Mutating a nanobody against ribosomal protein eL22

The nanobody covered a patch of eukaryotic eL22, a protein of the large ribosomal subunit, where helices, loops and a short stretch of strand meet. Aromatic and aliphatic side chains lay there among several acidic ones.

Target sequence: MVAVRAKVGSRGFTRQRQLAKGKKVFKIDCSIPASDGIFSDDILSNFQQYFQDNVKLNGRKGKLTSKVRVNMRENILSITTTMAYRKKYFKYLTKKFLKKKDLRDWIRILAKGKDTYQLKYFNIQDQEEA

Starting nanobody: QVQLVESGGGLVQPGGSLRLSCAASGFTFRNYLMNWYRQVPGQGLEWVTSIFSGGRAFYADSVKGRFTVSRDNPKSTVSLQMNSLKPEDTGVYYCMARNYANTDLVHWGQGTQVTVSS

The predicted pose of the binder on its target:
């Protein structure tokens, strides 16, 4: 196995990308499944905690600092950060959370603007009875 | 024209049962998440249950184990079997439909009164 430490460590792709140019806010809008009761207050709290525990900072989970803050307000999860993250990373974490809650087959994650995802539903054609 | 018409409400003693029905027309029923809400006097609407077209259902904690939602897609109906009713279940029960593809597209019924009183 070829070690890539020199490339990552010496070039600092992770270090160079760990600081964004200015503060960024990413959002995951849970309003629709929350209003329909599928995202209970407990599920919303668990979702916030899941992000606290699973967003990586400097390669480590569960060790967020003031550089990455996760808040839930009005059924919208916000990730406020000065670090460089890709939007798709938060989509990935949301997919894992939905799978953990056995909701992945019903809840769809769609882009809503440049830094926001919105939870919606899959079209029901796959749920149609034969 | 879209309609949702609830029925089956009434007066029942604590511990009793009621079965609510909601008849839908004017839209493609299988394309909608079906919901029951209730309005307790002096409070906002409370979500009770939701059911996907494939039958997966979700319930508020206050009604789990006592209420069962079902839907009959060919007949365009959703039903709510309410068992072990309590005075706190008293309210106006509304049927609501939300389109999966356009989640801004929502239809409400006019409601049916459920009163649980000794």

All structures and binding effects here were computed, not measured, and may be mistaken. Numbering runs sequentially along each chain rather than by an antibody scheme, and residues are the nanobody's unless marked as the target's.

1. The first mutant combined M34F in CDR1 with S50V, F52L and G54R in CDR2. M34 had no lasting contact, S50 hydrogen-bonded to the backbone of target D36, F52 lay against target I38, W106 and Y121, and G54 grazed target Q127. Engagement with the target likely intensified, and this became the parent sequence. R54 now rested on target W106 and bonded to the backbone of target Q127. L52 kept target I38 and W106, V50 made only glancing contact, and F34 made no stable one. N35 and S53 gained hydrogen bonds to target D36 and Q127, respectively, while W47 lost its bond to target D36. No single mutation could be credited.

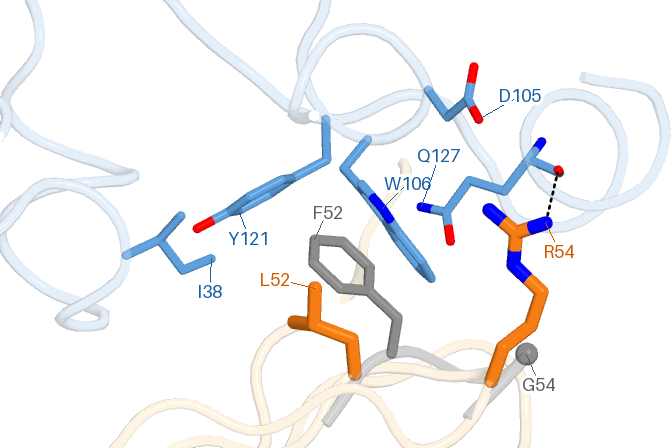
F52L and G54R, with old side chains in gray, new ones in orange, and target I38, D105, W106, Y121 and Q127 in blue. Each close-up shows one of several predicted models, with close polar atoms joined by dashes; a bond that most other predictions lack is treated as absent in the text.

2. L52Y replaced the leucine lying against target I38 and W106. It made for a far worse predicted binder. The mutant could not be placed reliably. Since phenylalanine had fitted here earlier, the tyrosine hydroxyl may have been hard to accommodate on this nonpolar surface.

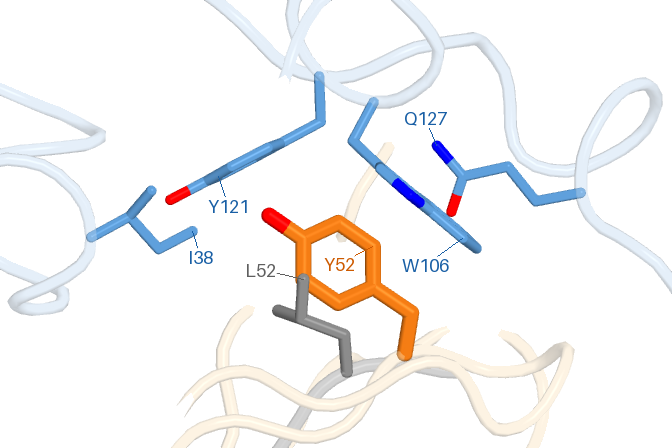
L52Y beside target I38, W106, Y121 and Q127.

3. A101V enlarged a CDR3 alanine that only brushed target N123. What it produced was tighter predicted binding, and the mutation was kept. V101 settled against target N123, its extra methyl groups probably filling spare room. W47 also regained its hydrogen bond to the backbone of target D36, and S53 gained one to target W106.

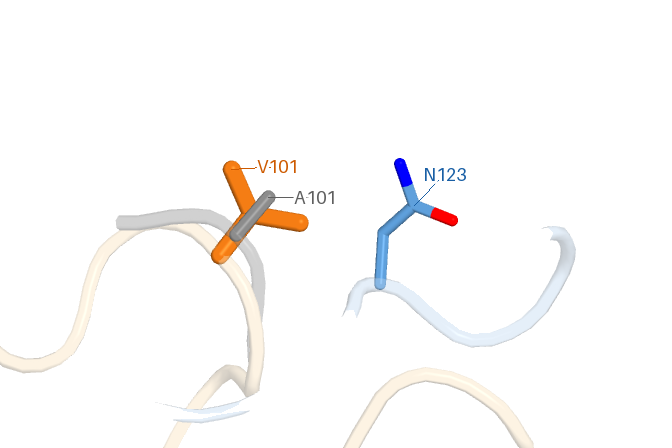
A101V beside target N123.

4. N99D put a charge on a CDR3 residue with no persistent target contact. Engagement likely faded. D99 also stayed off the target, but S53 lost a hydrogen bond to target W106 and T103 left target Y121, while V50 gained contact with target I38. The effect may have been indirect, through loop shape.

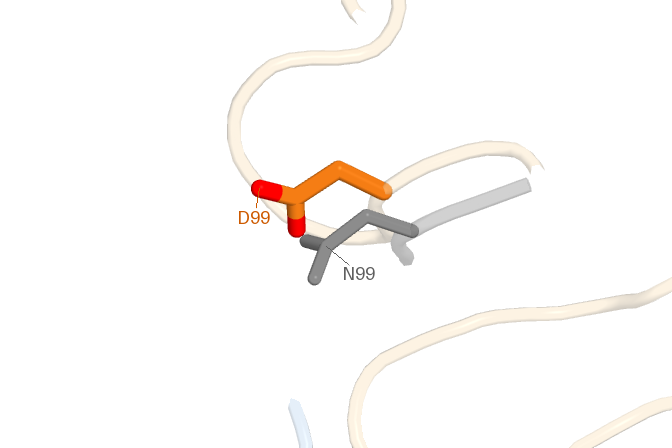
N99D, with no target residue near enough to draw.

5. F58V shrank the CDR2 side chain covering target I38 and L103. It made for a much poorer binder in the prediction. No dependable complex emerged, but valine was probably too short to span both hydrophobic residues as the ring had.

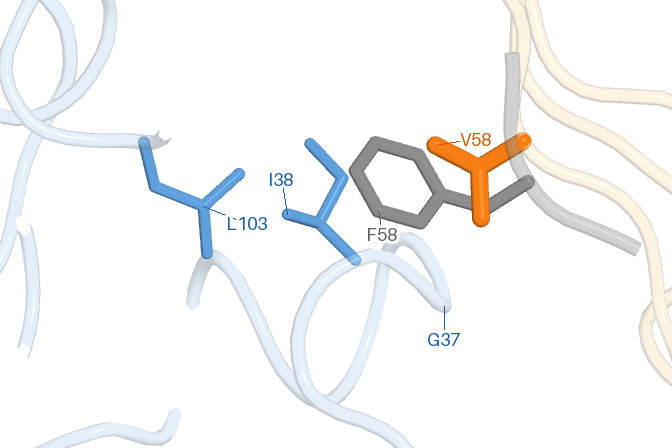
F58V beside target G37, I38 and L103.

6. R30G and Y100R came with the reversions V50S and L52F. R30 had skimmed target I124, and V50 target D36 and I38; L52 had leaned on target I38 and W106, and Y100 on target Y121 and I124. The result was far weaker computed binding. S50 and F52 recovered their original contacts, G30 had no stable one, and S53 lost a bond to target W106. R100 kept target Y121 and bonded to the backbone of target F122, but gave up target I124. Losing the tyrosine ring may have mattered, though its share could not be separated.

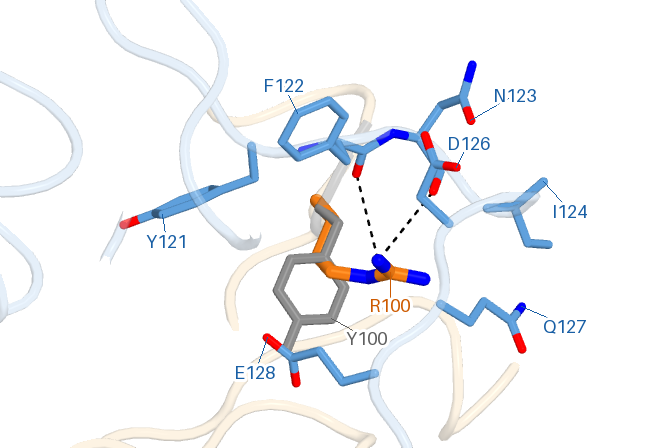
Y100R near target Y121, F122, I124 and Q127.

7. S53N lengthened a CDR2 serine that hydrogen-bonded to target W106 and Q127. This mutant's hold on the target likely weakened. N53 touched target I124 but made none of those bonds, suggesting that the larger side chain could not adopt serine's close geometry.

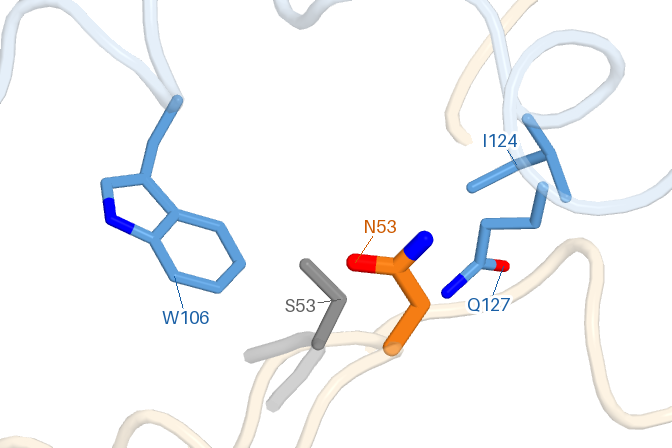
S53N among target W106, I124 and Q127.

8. R56L replaced a CDR2 arginine that lay along target D102 and W106 and bonded to the former's backbone. It made for a worse modelled binder. Leucine retained only target W106, although R54 gained a bond to the backbone of target Q127. Nonpolar contact apparently could not replace arginine's reach to the acidic loop.

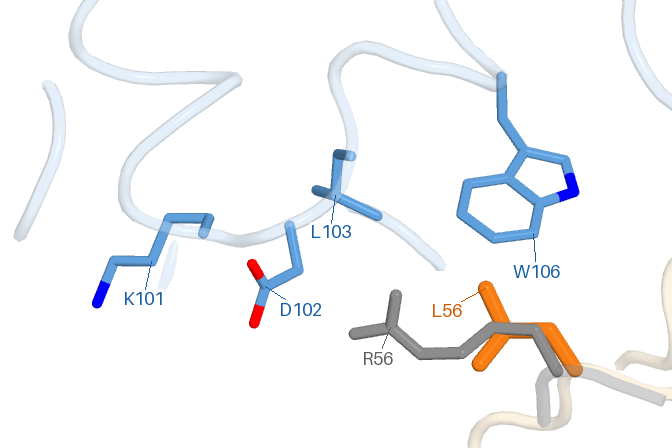
R56L beside target K101, D102, L103 and W106.

9. R30P, V50F, R54K and F58I came together. R30 and V50 had touched the target lightly, R54 had formed a salt bridge with target D105 while resting on target W106, and F58 had covered target I38 and L103. What they produced was much weaker predicted binding. Without a trustworthy complex the cause stayed open, although removing the F58 ring had already been costly in mutant 5.

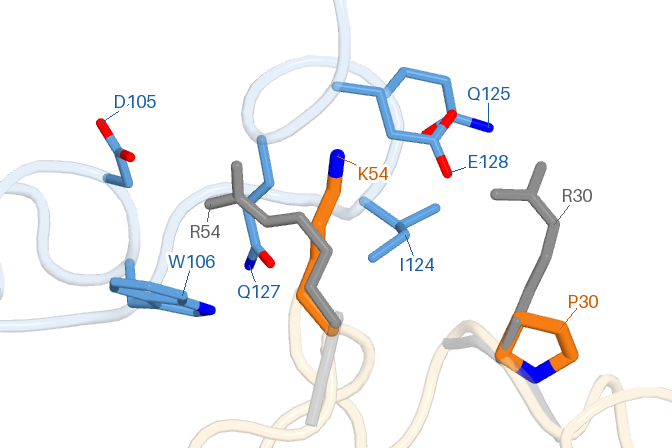
R54K and R30P laid onto the parent's pose, near target D105, W106, I124 and E128.

10. L33I swapped a CDR1 leucine, seated against target D36 and Y121, for its isomer. Engagement likely fell sharply. I33 kept both partners, but L52 lost target I38, T103 lost target Y121, and S53 lost a bond to target W106, despite gains at V50 and R54. Branching nearer the backbone may have unsettled the surrounding fit.

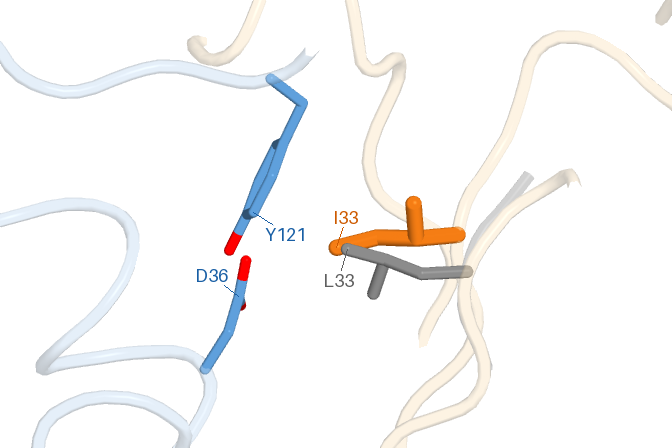
L33I beside target D36 and Y121.

11. R98H replaced the CDR3 arginine that formed a salt bridge with target D36. It made for a far worse predicted binder. Histidine still touched that aspartate and hydrogen-bonded to it, but the salt bridge disappeared, as did an S53 bond to target W106. A shorter, mostly neutral side chain was probably a poor partner for the carboxylate.

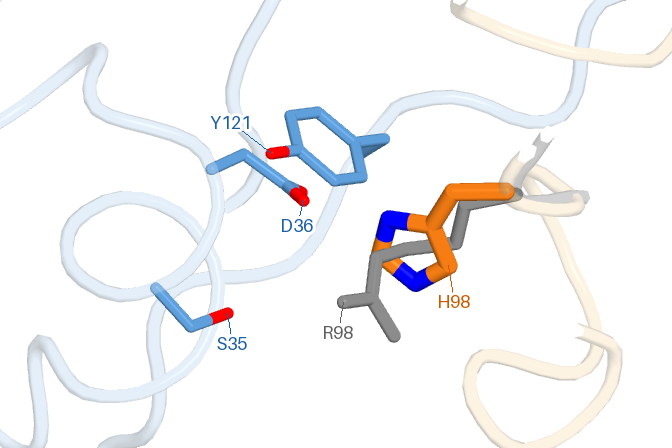
R98H beside target S35, D36 and Y121.

12. L52Y came up again, now in a parent sequence carrying V101, where the leucine still met target I38 and W106. The outcome was again far weaker computed binding. No reliable placement was found, consistent with tyrosine being too polar or too long for this spot.

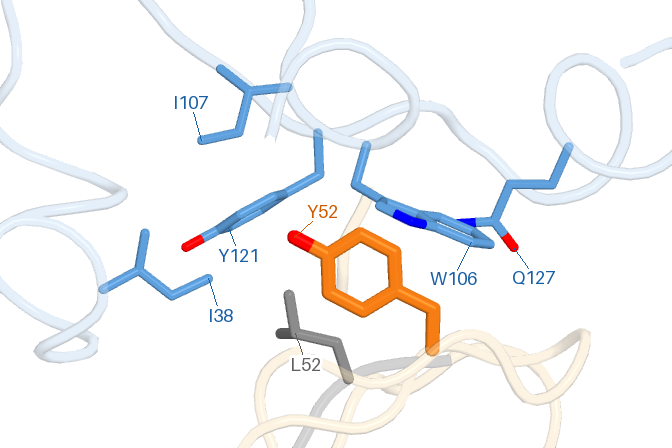
L52Y near target I38, W106, I107 and Y121.

13. L33W, R54Y, Y100T and T103I altered all three CDRs. L33 had contacted target D36 and Y121, R54 target D105 and W106, Y100 target Y121 and I124, and T103 target I32 and Y121. Engagement likely dropped steeply. The complex was too uncertain to interpret, though changing so many neighbors of target Y121 was a plausible cause.

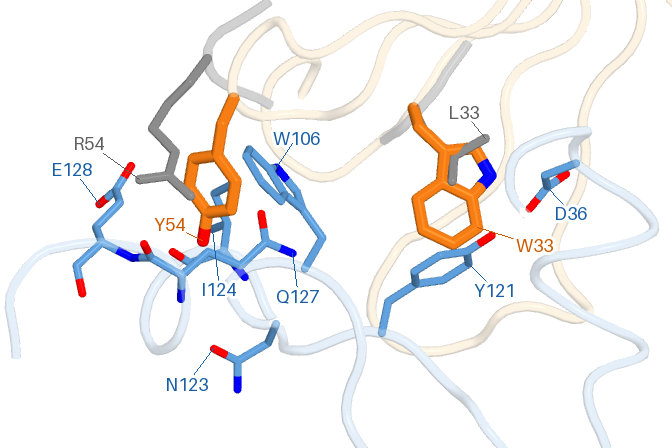
R54Y and L33W laid onto the parent's pose, near target D36, W106, Y121 and Q127.

14. S53T added a methyl group to the serine bonded to target W106 and Q127. It made for a much worse binder in the model. T53 held no lasting contact, while Y100 picked up target F122 and N123. As with asparagine, extra bulk seemed to be the problem, even with the hydroxyl retained.

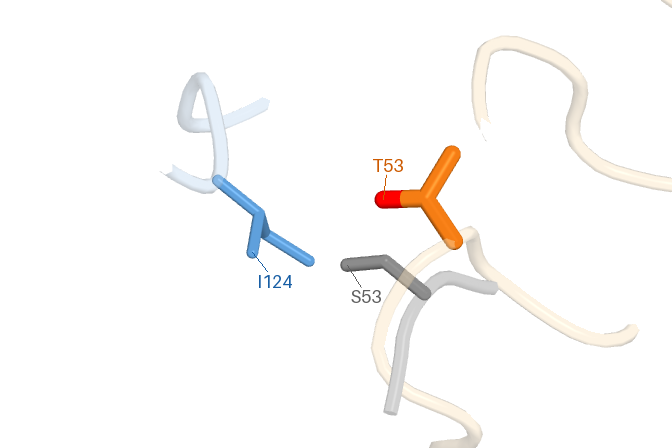
S53T near target I124, with the old binder laid onto the new pose.

15. G55D gave an acidic side chain to a CDR2 glycine that had no regular target contact. What it produced was tighter predicted binding, and it joined the parent sequence. D55 also stayed clear of the target, while R30 settled against target I124. The contacts did not clearly explain the gain; aspartate may have steadied the loop.

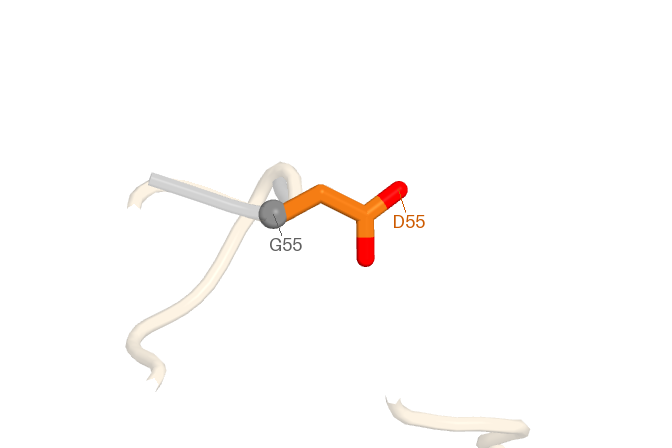
G55D, with no target residue near enough to draw.

16. Y100N removed the CDR3 ring lying across target Y121, I124 and Q127. Engagement likely diminished. N100 reached only target Y121, and R30 left target I124, although R54 gained a bond to the backbone of target D105. Asparagine probably offered too little surface for this stretch.

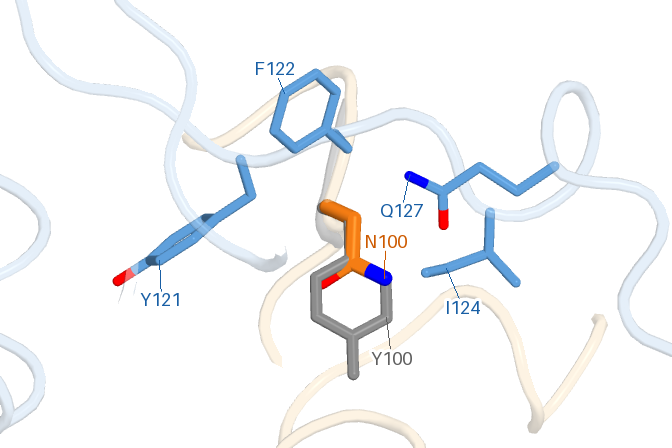
Y100N beside target Y121, F122, I124 and Q127.

17. R56N shortened the arginine that held target D102 through a salt bridge and a backbone hydrogen bond while resting on target W106. It made for a far worse predicted binder. N56 kept only target W106, the nanobody shifted, R30 lost target I124 and E128, and the backbone of S53 lost its bond to target W106. Together with R56L, this suggested a need for arginine's length and charge.

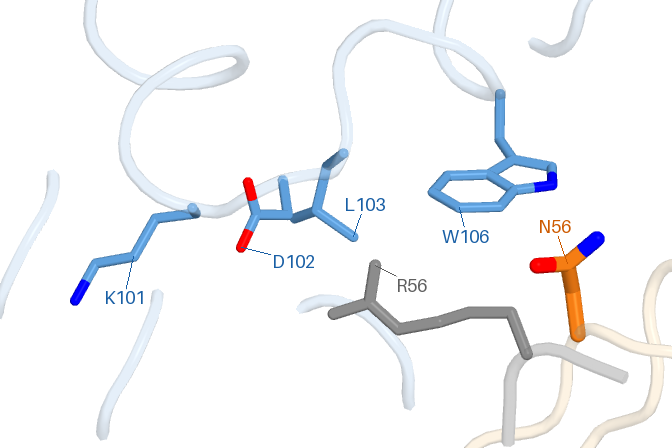
R56N beside target K101, D102, L103 and W106.

The best design carried M34F, S50V, F52L, G54R, G55D and A101V. It was predicted to bind far better than the start, with a confidently modelled interface.

Final nanobody: QVQLVESGGGLVQPGGSLRLSCAASGFTFRNYLFNWYRQVPGQGLEWVTVILSRDRAFYADSVKGRFTVSRDNPKSTVSLQMNSLKPEDTGVYYCMARNYVNTDLVHWGQGTQVTVSS

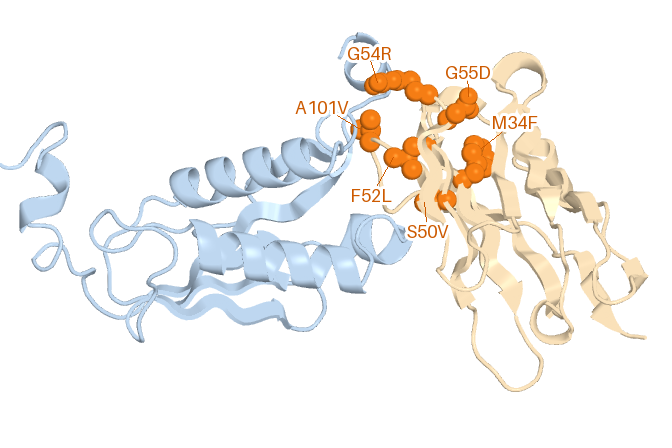
The final complex, with the target in pale blue, the nanobody in pale orange and side chains that differ from the start as orange spheres.

Overall, the predictions favored arginines facing the target's acids: R98 at target D36, R56 at target D102 and, though never tested alone, R54 at target D105. They also favored closely fitted nonpolar and aromatic side chains, with L33 and Y100 around target Y121, L52 on target I38 and W106, F58 across target I38 and L103, and V101 against target N123. Position 53 did best as a small serine bonded to target W106 and Q127. Away from direct contact, aspartate was favored at 55 but not at 99. The predictions argued against losing the charge at 56 or 98, removing the ring at 58 or 100, putting tyrosine at 52, and assuming that swaps as mild as L33I or S53T are harmless.